Client: Which surface of the target does this nanobody cover? The target is an endonuclease VII domain-containing protein from Mycobacteriales.

Target sequence: MKNYGLTAEDYWKLYEHQRKINEANGLPGVCAICGKGKGLKKNLAVDHDHKTGYVRGLLETCCNRNVLGHLGDSIEALERAIEYLKNPPAFDVIGKVVAPIESGQGLDIRPETKEET

Starting nanobody: ELQLVESGGGLVQAGGSLTVSCAASGFTFPAIFMHWSRQAPGKERELVATIYPDGSTEYADTVKGRFTISRDNAKNTLYLQMNSLKPEDTAMYYCARLDSGDKIRMFWGQGTQVTVSG

Modelled complex:
Amino acid sequence: MKNYGLTAEDYWKLYEHQRKINEANGLPGVCAICGKGKGLKKNLAVDHDHKTGYVRGLLETCCNRNVLGHLGDSIEALERAIEYLKNPPAFDVIGKVVAPIESGQGLDIRPETKEET
Amino acid sequence: ELQLVESGGGLVQAGGSLTVSCAASGFTFPAIFMHWSRQAPGKERELVATIYPDGSTEYADTVKGRFTISRDNAKNTLYLQMNSLKPEDTAMYYCARLDSGDKIRMFWGQGTQVTVSG
Repeated sequence: MKNYGLTAEDYWKLYEHQRKINEANGLPGVCAICGKGKGLKKNLAVDHDHKTGYVRGLLETCCNRNVLGHLGDSIEALERAIEYLKNPPAFDVIGKVVAPIESGQGLDIRPETKEET
Repeated sequence: ELQLVESGGGLVQAGGSLTVSCAASGFTFPAIFMHWSRQAPGKERELVATIYPDGSTEYADTVKGRFTISRDNAKNTLYLQMNSLKPEDTAMYYCARLDSGDKIRMFWGQGTQVTVSG
């Protein structure tokens, strides 16, 4: 056997490691980010660091492409996304307003502001 | 359309031989590796045999000396020659390919059943 980077045995070791971690966390799949992707029948991507070439793990295709790829592998961008979810800017600017699709009617809502508490 | 299609499965007597095939279509990038795996009823899927681009091969201990993985690049076909078959070799056999395309992804076929009687 030669060290050509990722072997089939290495792939299966990584697969089982990630599956067991997800299982311990109540997640049904293998993806190291979303915990989805049931495995052998569908397209888990082998993710790698584009600067070093090192394999990082197995990801469901959307997490690899649309999360990491779209955000440019940026830890800073991911941290901003976390902060966005924790502190949506709308709450500070217009208050808590229900989107029209959820209400079933047109939008006629007075924005809440911090100054009107 | 990227496809792996296994064929050649069937019923064979213990001690007999069988070759299963996996036809690959639509792949335009080289494989990082291809392999055969199998899953018997009530058991976990297990790696059986792997072939790498340099022609090197790896086998599970349970099949060493009896099974041979090979490929025909002109036909885009992967083979598993199975000799000295045992009832314990009864399983669904799956072809898989780790592709080197714009995303490195594992592709699987739908499997072919091998049943060893006796």

Consultant: It covers the target's N-terminal loop, the following helix and a nearby strand. Binder F33, T50 and Y52 gather around target T7 and A8, while framework residues R45, L47 and W108 meet target W12. CDR3 forms backbone hydrogen bonds with the strand at target L44 and V46. Numbering is sequential along each chain, with no antibody scheme. All structures and outcomes here are computed predictions, with no binding measurements behind them.

Client: What does S100L/K103E do in CDR3? Binder S100 has no stable contact, and K103 only grazes target N64 and R65.

Consultant: The variant ranks higher and becomes the parent sequence, on which further mutations are made. L100 rests against target Y4, and E103 forms a salt bridge with target R65. Added nonpolar contact and complementary charge could both help, though their shares cannot be separated.

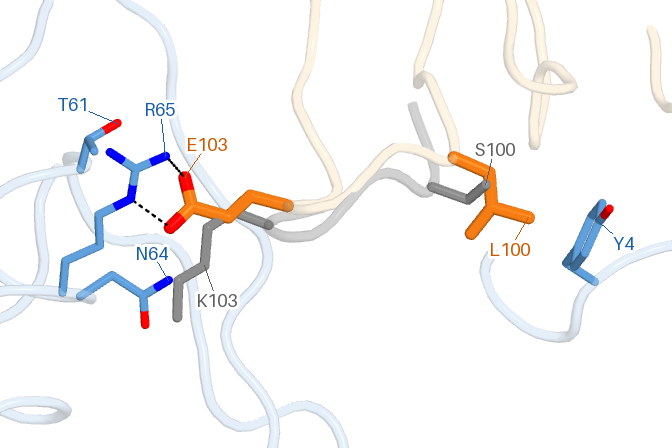
S100L/K103E near target Y4, N64 and R65, with old side chains gray, new ones orange and target residues blue. These views use one predicted model apiece and draw its polar contacts as dashes; some don't hold up in repeat predictions, and the text doesn't count them.

Client: In CDR2, Y52 touches target N3 and T7 and hydrogen-bonds to the A8 backbone, while binder S56 brushes N3. How does Y52F/S56A fare?

Consultant: It ranks far lower, so the parent sequence stays. No reliable binding arrangement emerges. Both mutations remove a hydroxyl, and the tyrosine's bond to target A8 is plausibly the greater loss.

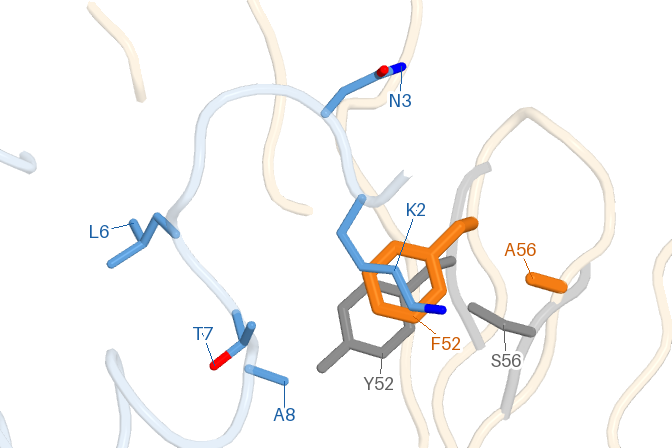
Y52F/S56A beside target N3, T7 and A8.

Client: And I104Y/M106F in CDR3? I104 lies against target V46 and pairs with its backbone, and M106 contacts target Y11.

Consultant: The calculation strongly disfavors it. The nanobody can no longer be placed with confidence. Aromatic rings may be too bulky where CDR3 must approach the strand closely, but either mutation could be responsible.

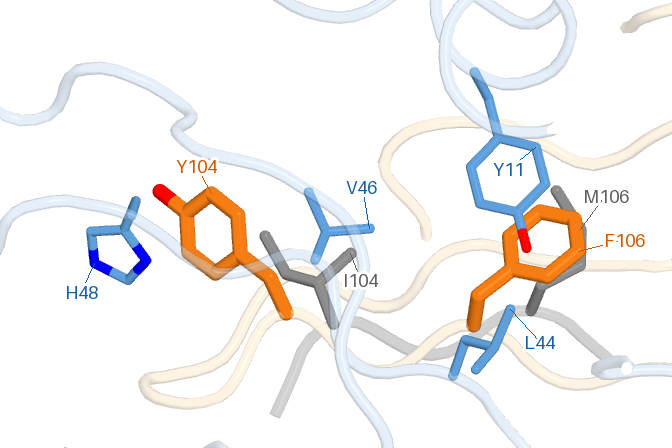
I104Y/M106F with target Y11, L44 and V46.

Client: H35L/I104L changes that same neighbor of target V46, along with a CDR1 histidine that skims target A8. What happens?

Consultant: This pair is predicted to be beneficial and is carried forward. L104 keeps the backbone bond and packing with target V46, and L35 still only skims A8. The contacts do not explain the gain.

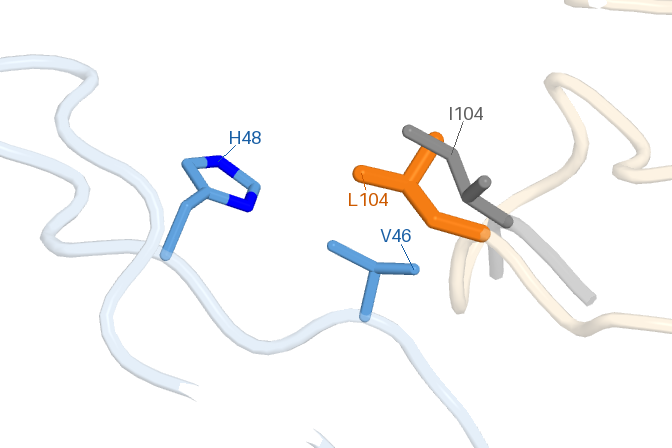
I104L next to target V46 and H48.

Client: What about P30G/F107Y? P30 in CDR1 just reaches target Y4, and F107 in CDR3 leans on target N43.

Consultant: Predicted binding is much weaker, and neither mutation is kept. G30 has no lasting contact, and Y107 hardly meets N43. Binder R105 gains a hydrogen bond to target T61, but binder I32 and P53 leave Y4. Glycine may loosen CDR1, although this pair cannot isolate that effect.

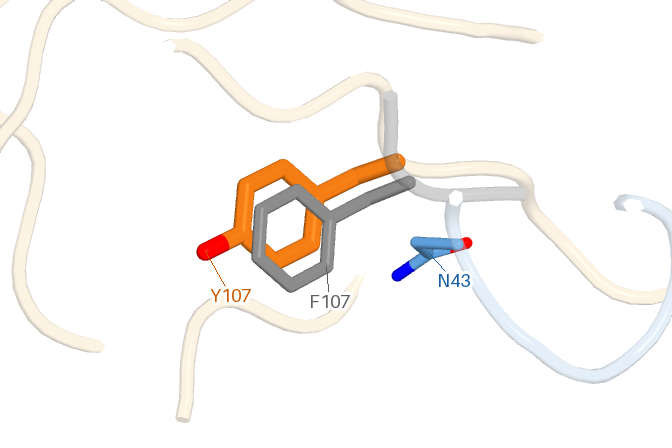
F107Y beside target N43.

Client: In CDR2, T50 sits against target A8, while Y52 touches T7 and bonds to the A8 backbone. How does T50V/Y52K compare?

Consultant: It ranks far below the parent sequence and yields no dependable model of the complex. As with phenylalanine, position 52 loses its phenolic hydroxyl, which suggests that this precisely placed donor matters. T50V may also contribute.

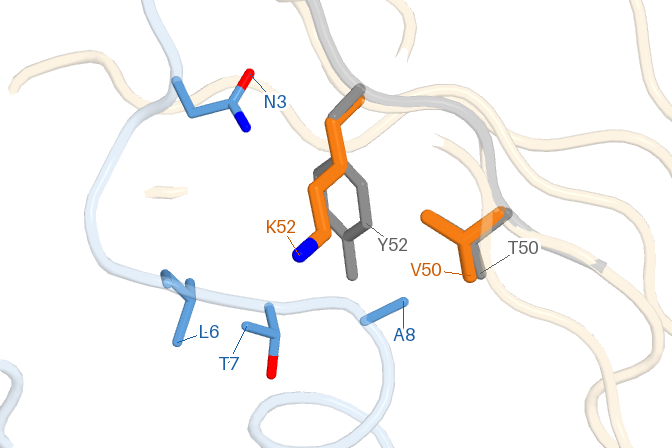
T50V/Y52K, laid onto the earlier design's pose, near target N3, T7 and A8.

Client: What is the effect of P53D/F107Q? P53 in CDR2 lies along target K2, N3 and Y4, and F107 contacts target N43.

Consultant: It is predicted to be deleterious. D53 makes no persistent contact, Q107 only grazes N43, and binder D54 loses its hydrogen bonds to target N3. Proline's rigid ring may hold CDR2 in the shape those bonds require.

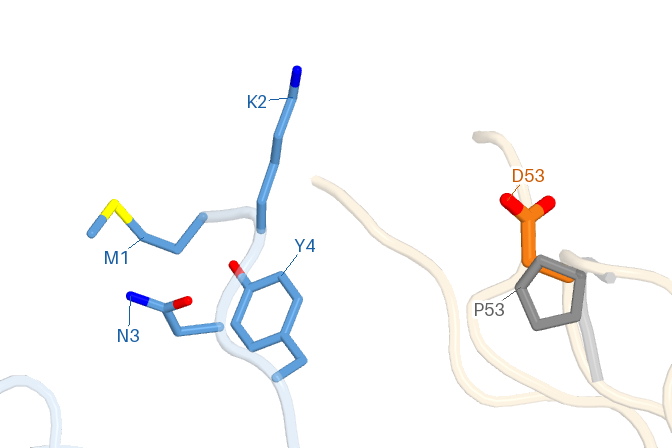
P53D by target M1, K2, N3 and Y4.

Client: And R105Y/F107G? Both original CDR3 residues touch target N43, and R105 also meets target A45.

Consultant: This variant is heavily disfavored by the calculation. Its placement is too uncertain to assign contacts. Glycine removes the ring at 107 and may make the loop too flexible, though tyrosine at 105 could also fit poorly.

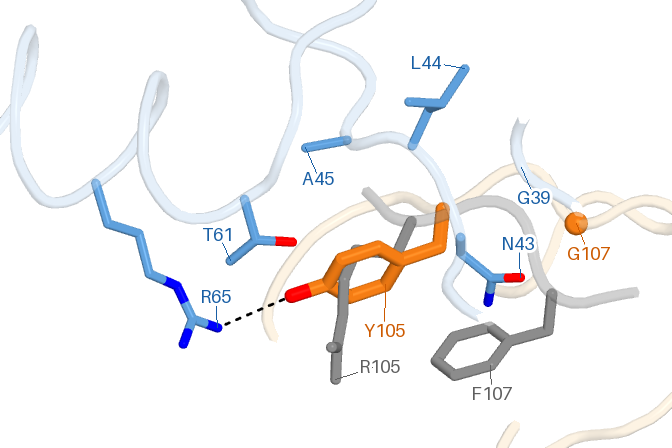
R105Y/F107G among target N43, A45, T61 and R65.

Client: Suppose those same neighbors of target N43 change by R105I/F107Y instead?

Consultant: Predicted binding is stronger, and this becomes the parent sequence. I105 fits against target N43 and T61, Y107 maintains the N43 contact, and binder P53 now reaches target M1. Isoleucine may help by packing compactly and removing a positive charge near target R65. F107Y also appears in the much lower-ranked P30G variant, so its own contribution is unclear.

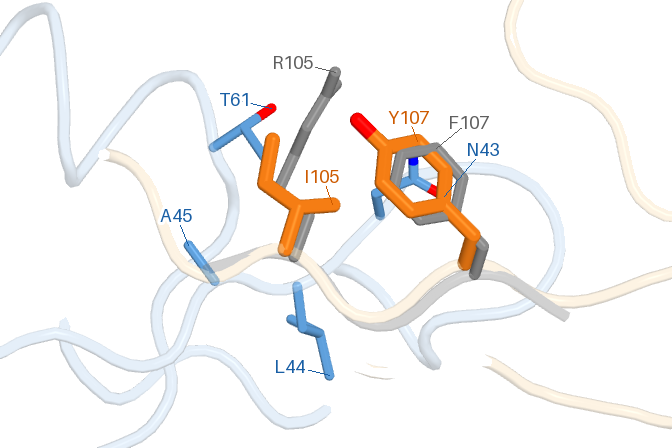
R105I/F107Y with target N43, A45 and T61.

Client: In CDR3, L100 covers target Y4, while M106 touches target Y11 and pairs with the L44 backbone. What does L100S/M106A do?

Consultant: It ranks lower. S100 loses Y4, as does binder I32, while A106 retains both the backbone bond and contact with Y11. The smaller side chains probably bury less nonpolar surface.

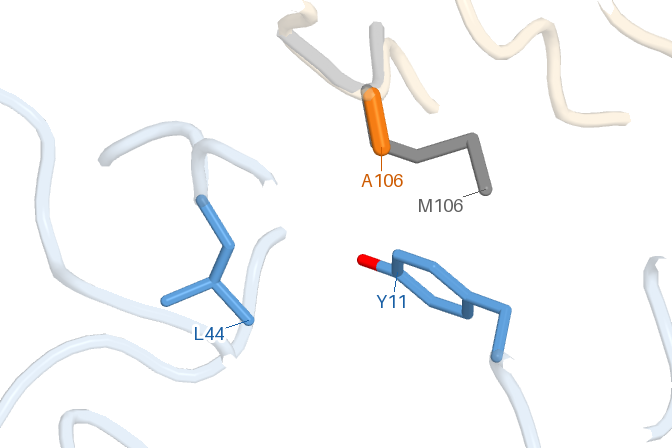
M106A near target Y11 and L44.

Client: What about P53D/M106E? The proline contacts target M1, N3 and Y4, and the methionine meets Y11 and L44.

Consultant: The pair is predicted to be strongly deleterious. D53 hydrogen-bonds to target N3 and E106 to target Y11, with the L44 bond intact, but binder D54 loses its hold on N3. The drop exceeds that of P53D/F107Q, perhaps because a new hydrogen bond cannot repay the cost of partly burying a charge at 106.

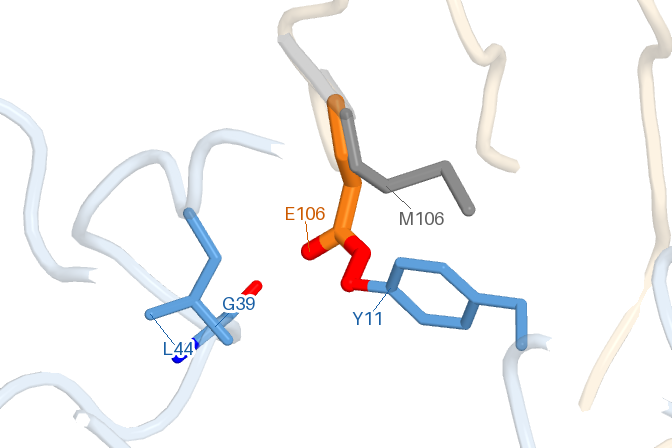
M106E beside target Y11, G39 and L44.

Client: P53D/I105V replaces that proline and shortens the isoleucine lying on target N43 and T61. Where does it rank?

Consultant: Lower than the parent sequence. V105 keeps both neighbors, and D53 bonds to target N3, but binder D54 again disengages from N3. That points toward CDR2 as the cause, without excluding a cost from the smaller valine.

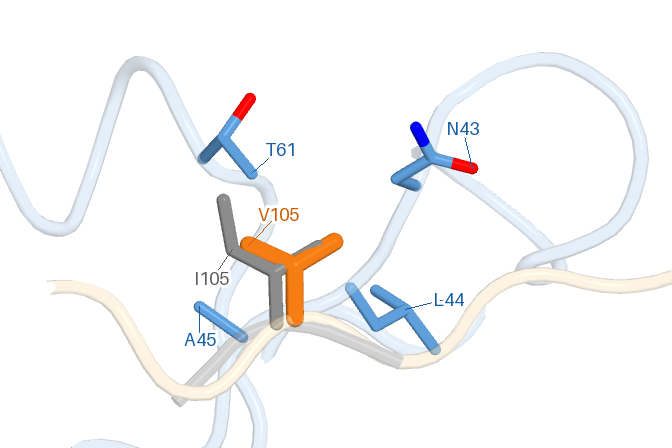
I105V with target N43, A45 and T61.

Client: And I32L/P53D? I32 in CDR1 shares target Y4 with that proline.

Consultant: Predicted binding is weaker. L32 contacts target L6 instead, D53 has no stable partner, and binder D54 loses target N3. Every variant containing P53D disrupts those D54 bonds, which supports a shaping role for proline, although the mutation never appears alone.

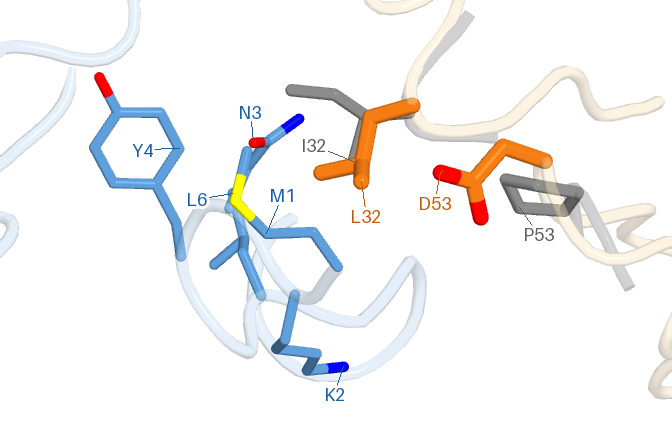
I32L/P53D near target N3, Y4 and L6.

Client: How does D54S/Y107T fare? D54 in CDR2 touches and hydrogen-bonds to target N3, and Y107 rests on target N43.

Consultant: It ranks far lower. S54 makes no sustained contact, T107 scarcely reaches N43, and binder I32 and P53 come off target Y4. The shorter side chains seem unable to maintain these separate parts of the interface.

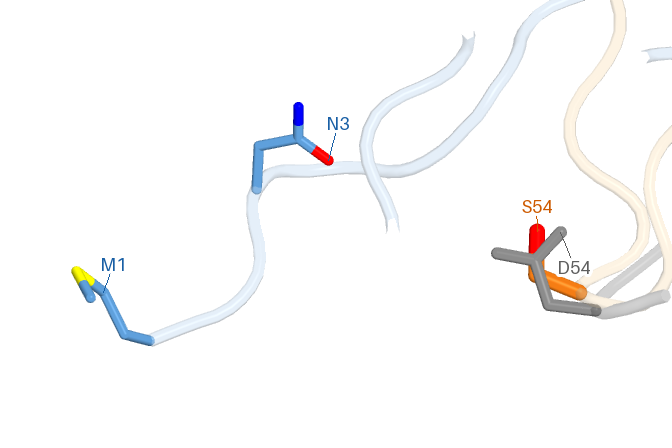
D54S beside target M1 and N3.

Client: What of M106L/Y107Q, replacing the CDR3 side chains on target Y11 and N43?

Consultant: The calculation disfavors it by a wide margin. L106 preserves the methionine's contacts, and Q107 hydrogen-bonds to N43, but the salt bridge between framework E44 and target R19 disappears. Losing the ring at 107 is a plausible cause, since every variant without it ranks lower. Leucine's branching may matter too.

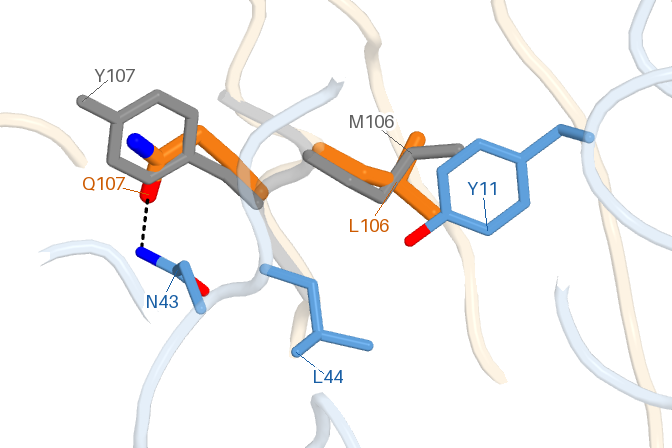
M106L/Y107Q with target Y11, N43 and L44.

Client: In CDR2, P53 lies on target M1, N3 and Y4, and D54 bonds to N3. What happens with P53Y/D54W?

Consultant: Predicted binding is far weaker. Y53 finds no steady partner, and W54 merely brushes N3. Binder I32 and L100 also lose target Y4, and binder L98 loses target V46. Large rings probably do not fit this turn and may shift the neighboring loops.

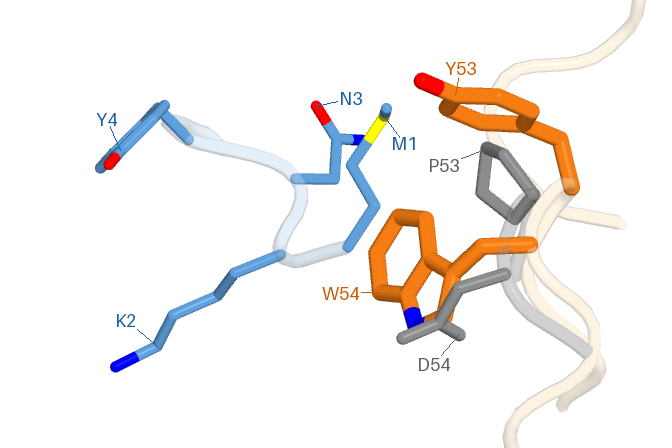
P53Y/D54W by target M1, K2, N3 and Y4.

Client: And F29G/I105T? F29 in CDR1 has no regular target contact, while I105 touches target N43 and T61.

Consultant: It is predicted to be deleterious, so the parent sequence stands. T105 keeps N43 but loses T61, and binder P53 loses target M1 and Y4. Threonine offers less nonpolar surface, and F29 may support CDR1 from within, so either mutation could account for the drop.

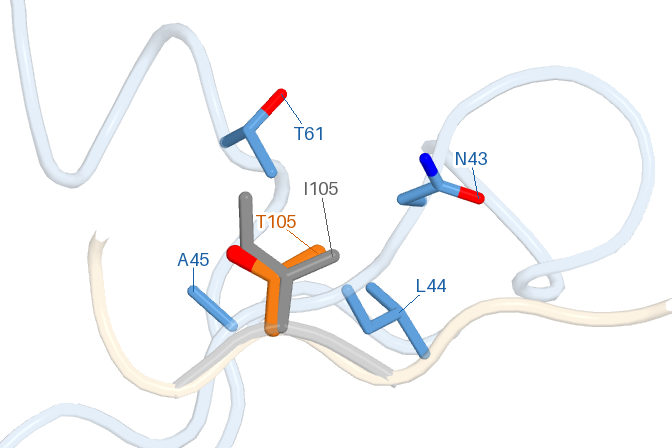
I105T near target N43, A45 and T61.

Client: Which design ranks highest overall?

Consultant: The one carrying H35L/S100L/K103E/I104L/R105I/F107Y. It ranks far higher than the start, and its interface is predicted with moderate confidence.

Final sequence: ELQLVESGGGLVQAGGSLTVSCAASGFTFPAIFMLWSRQAPGKERELVATIYPDGSTEYADTVKGRFTISRDNAKNTLYLQMNSLKPEDTAMYYCARLDLGDELIMYWGQGTQVTVSG

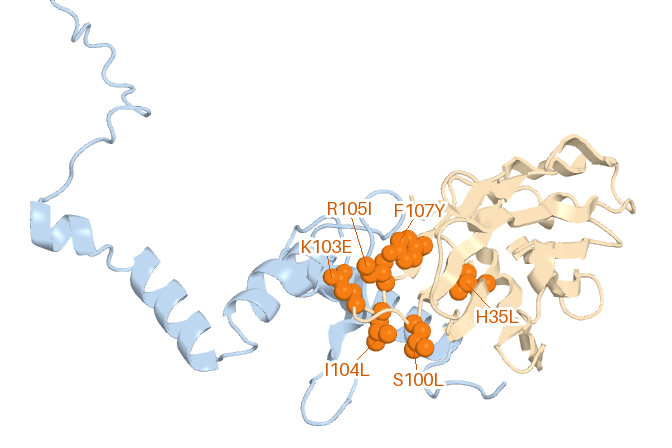
The whole final complex, with the target pale blue, the binder pale orange and side chains that differ from the start as orange spheres.

Client: So what does this target want from a binder?

Consultant: The predictions favor a CDR3 whose backbone pairs with target L44 and V46, with aliphatic side chains along it: leucine at 104 on target V46, isoleucine at 105 on N43 and T61, and methionine at 106 on Y11. Around these, they favor glutamate at 103 opposite target R65 and an aromatic ring at 107 against target N43.

At the target's N-terminal end, the favored design places nonpolar I32 and L100 on target Y4, uses Y52 to hydrogen-bond to the target A8 backbone, and keeps P53 and D54 against target N3. Framework R45, L47 and W108 cover target W12, though no variant tests them.

The calculation disfavors variants that lose the tyrosine at 52, the proline at 53 or the ring at 107, put bulky aromatics at 53 and 54 or at 104 and 106, add a charge at 106, or introduce glycine into CDR1 or CDR3. Because the mutations come in pairs, each single-position preference is an inference. Overall, the predictions favor preserving loop shape and close packing over trading them for a new hydrogen bond.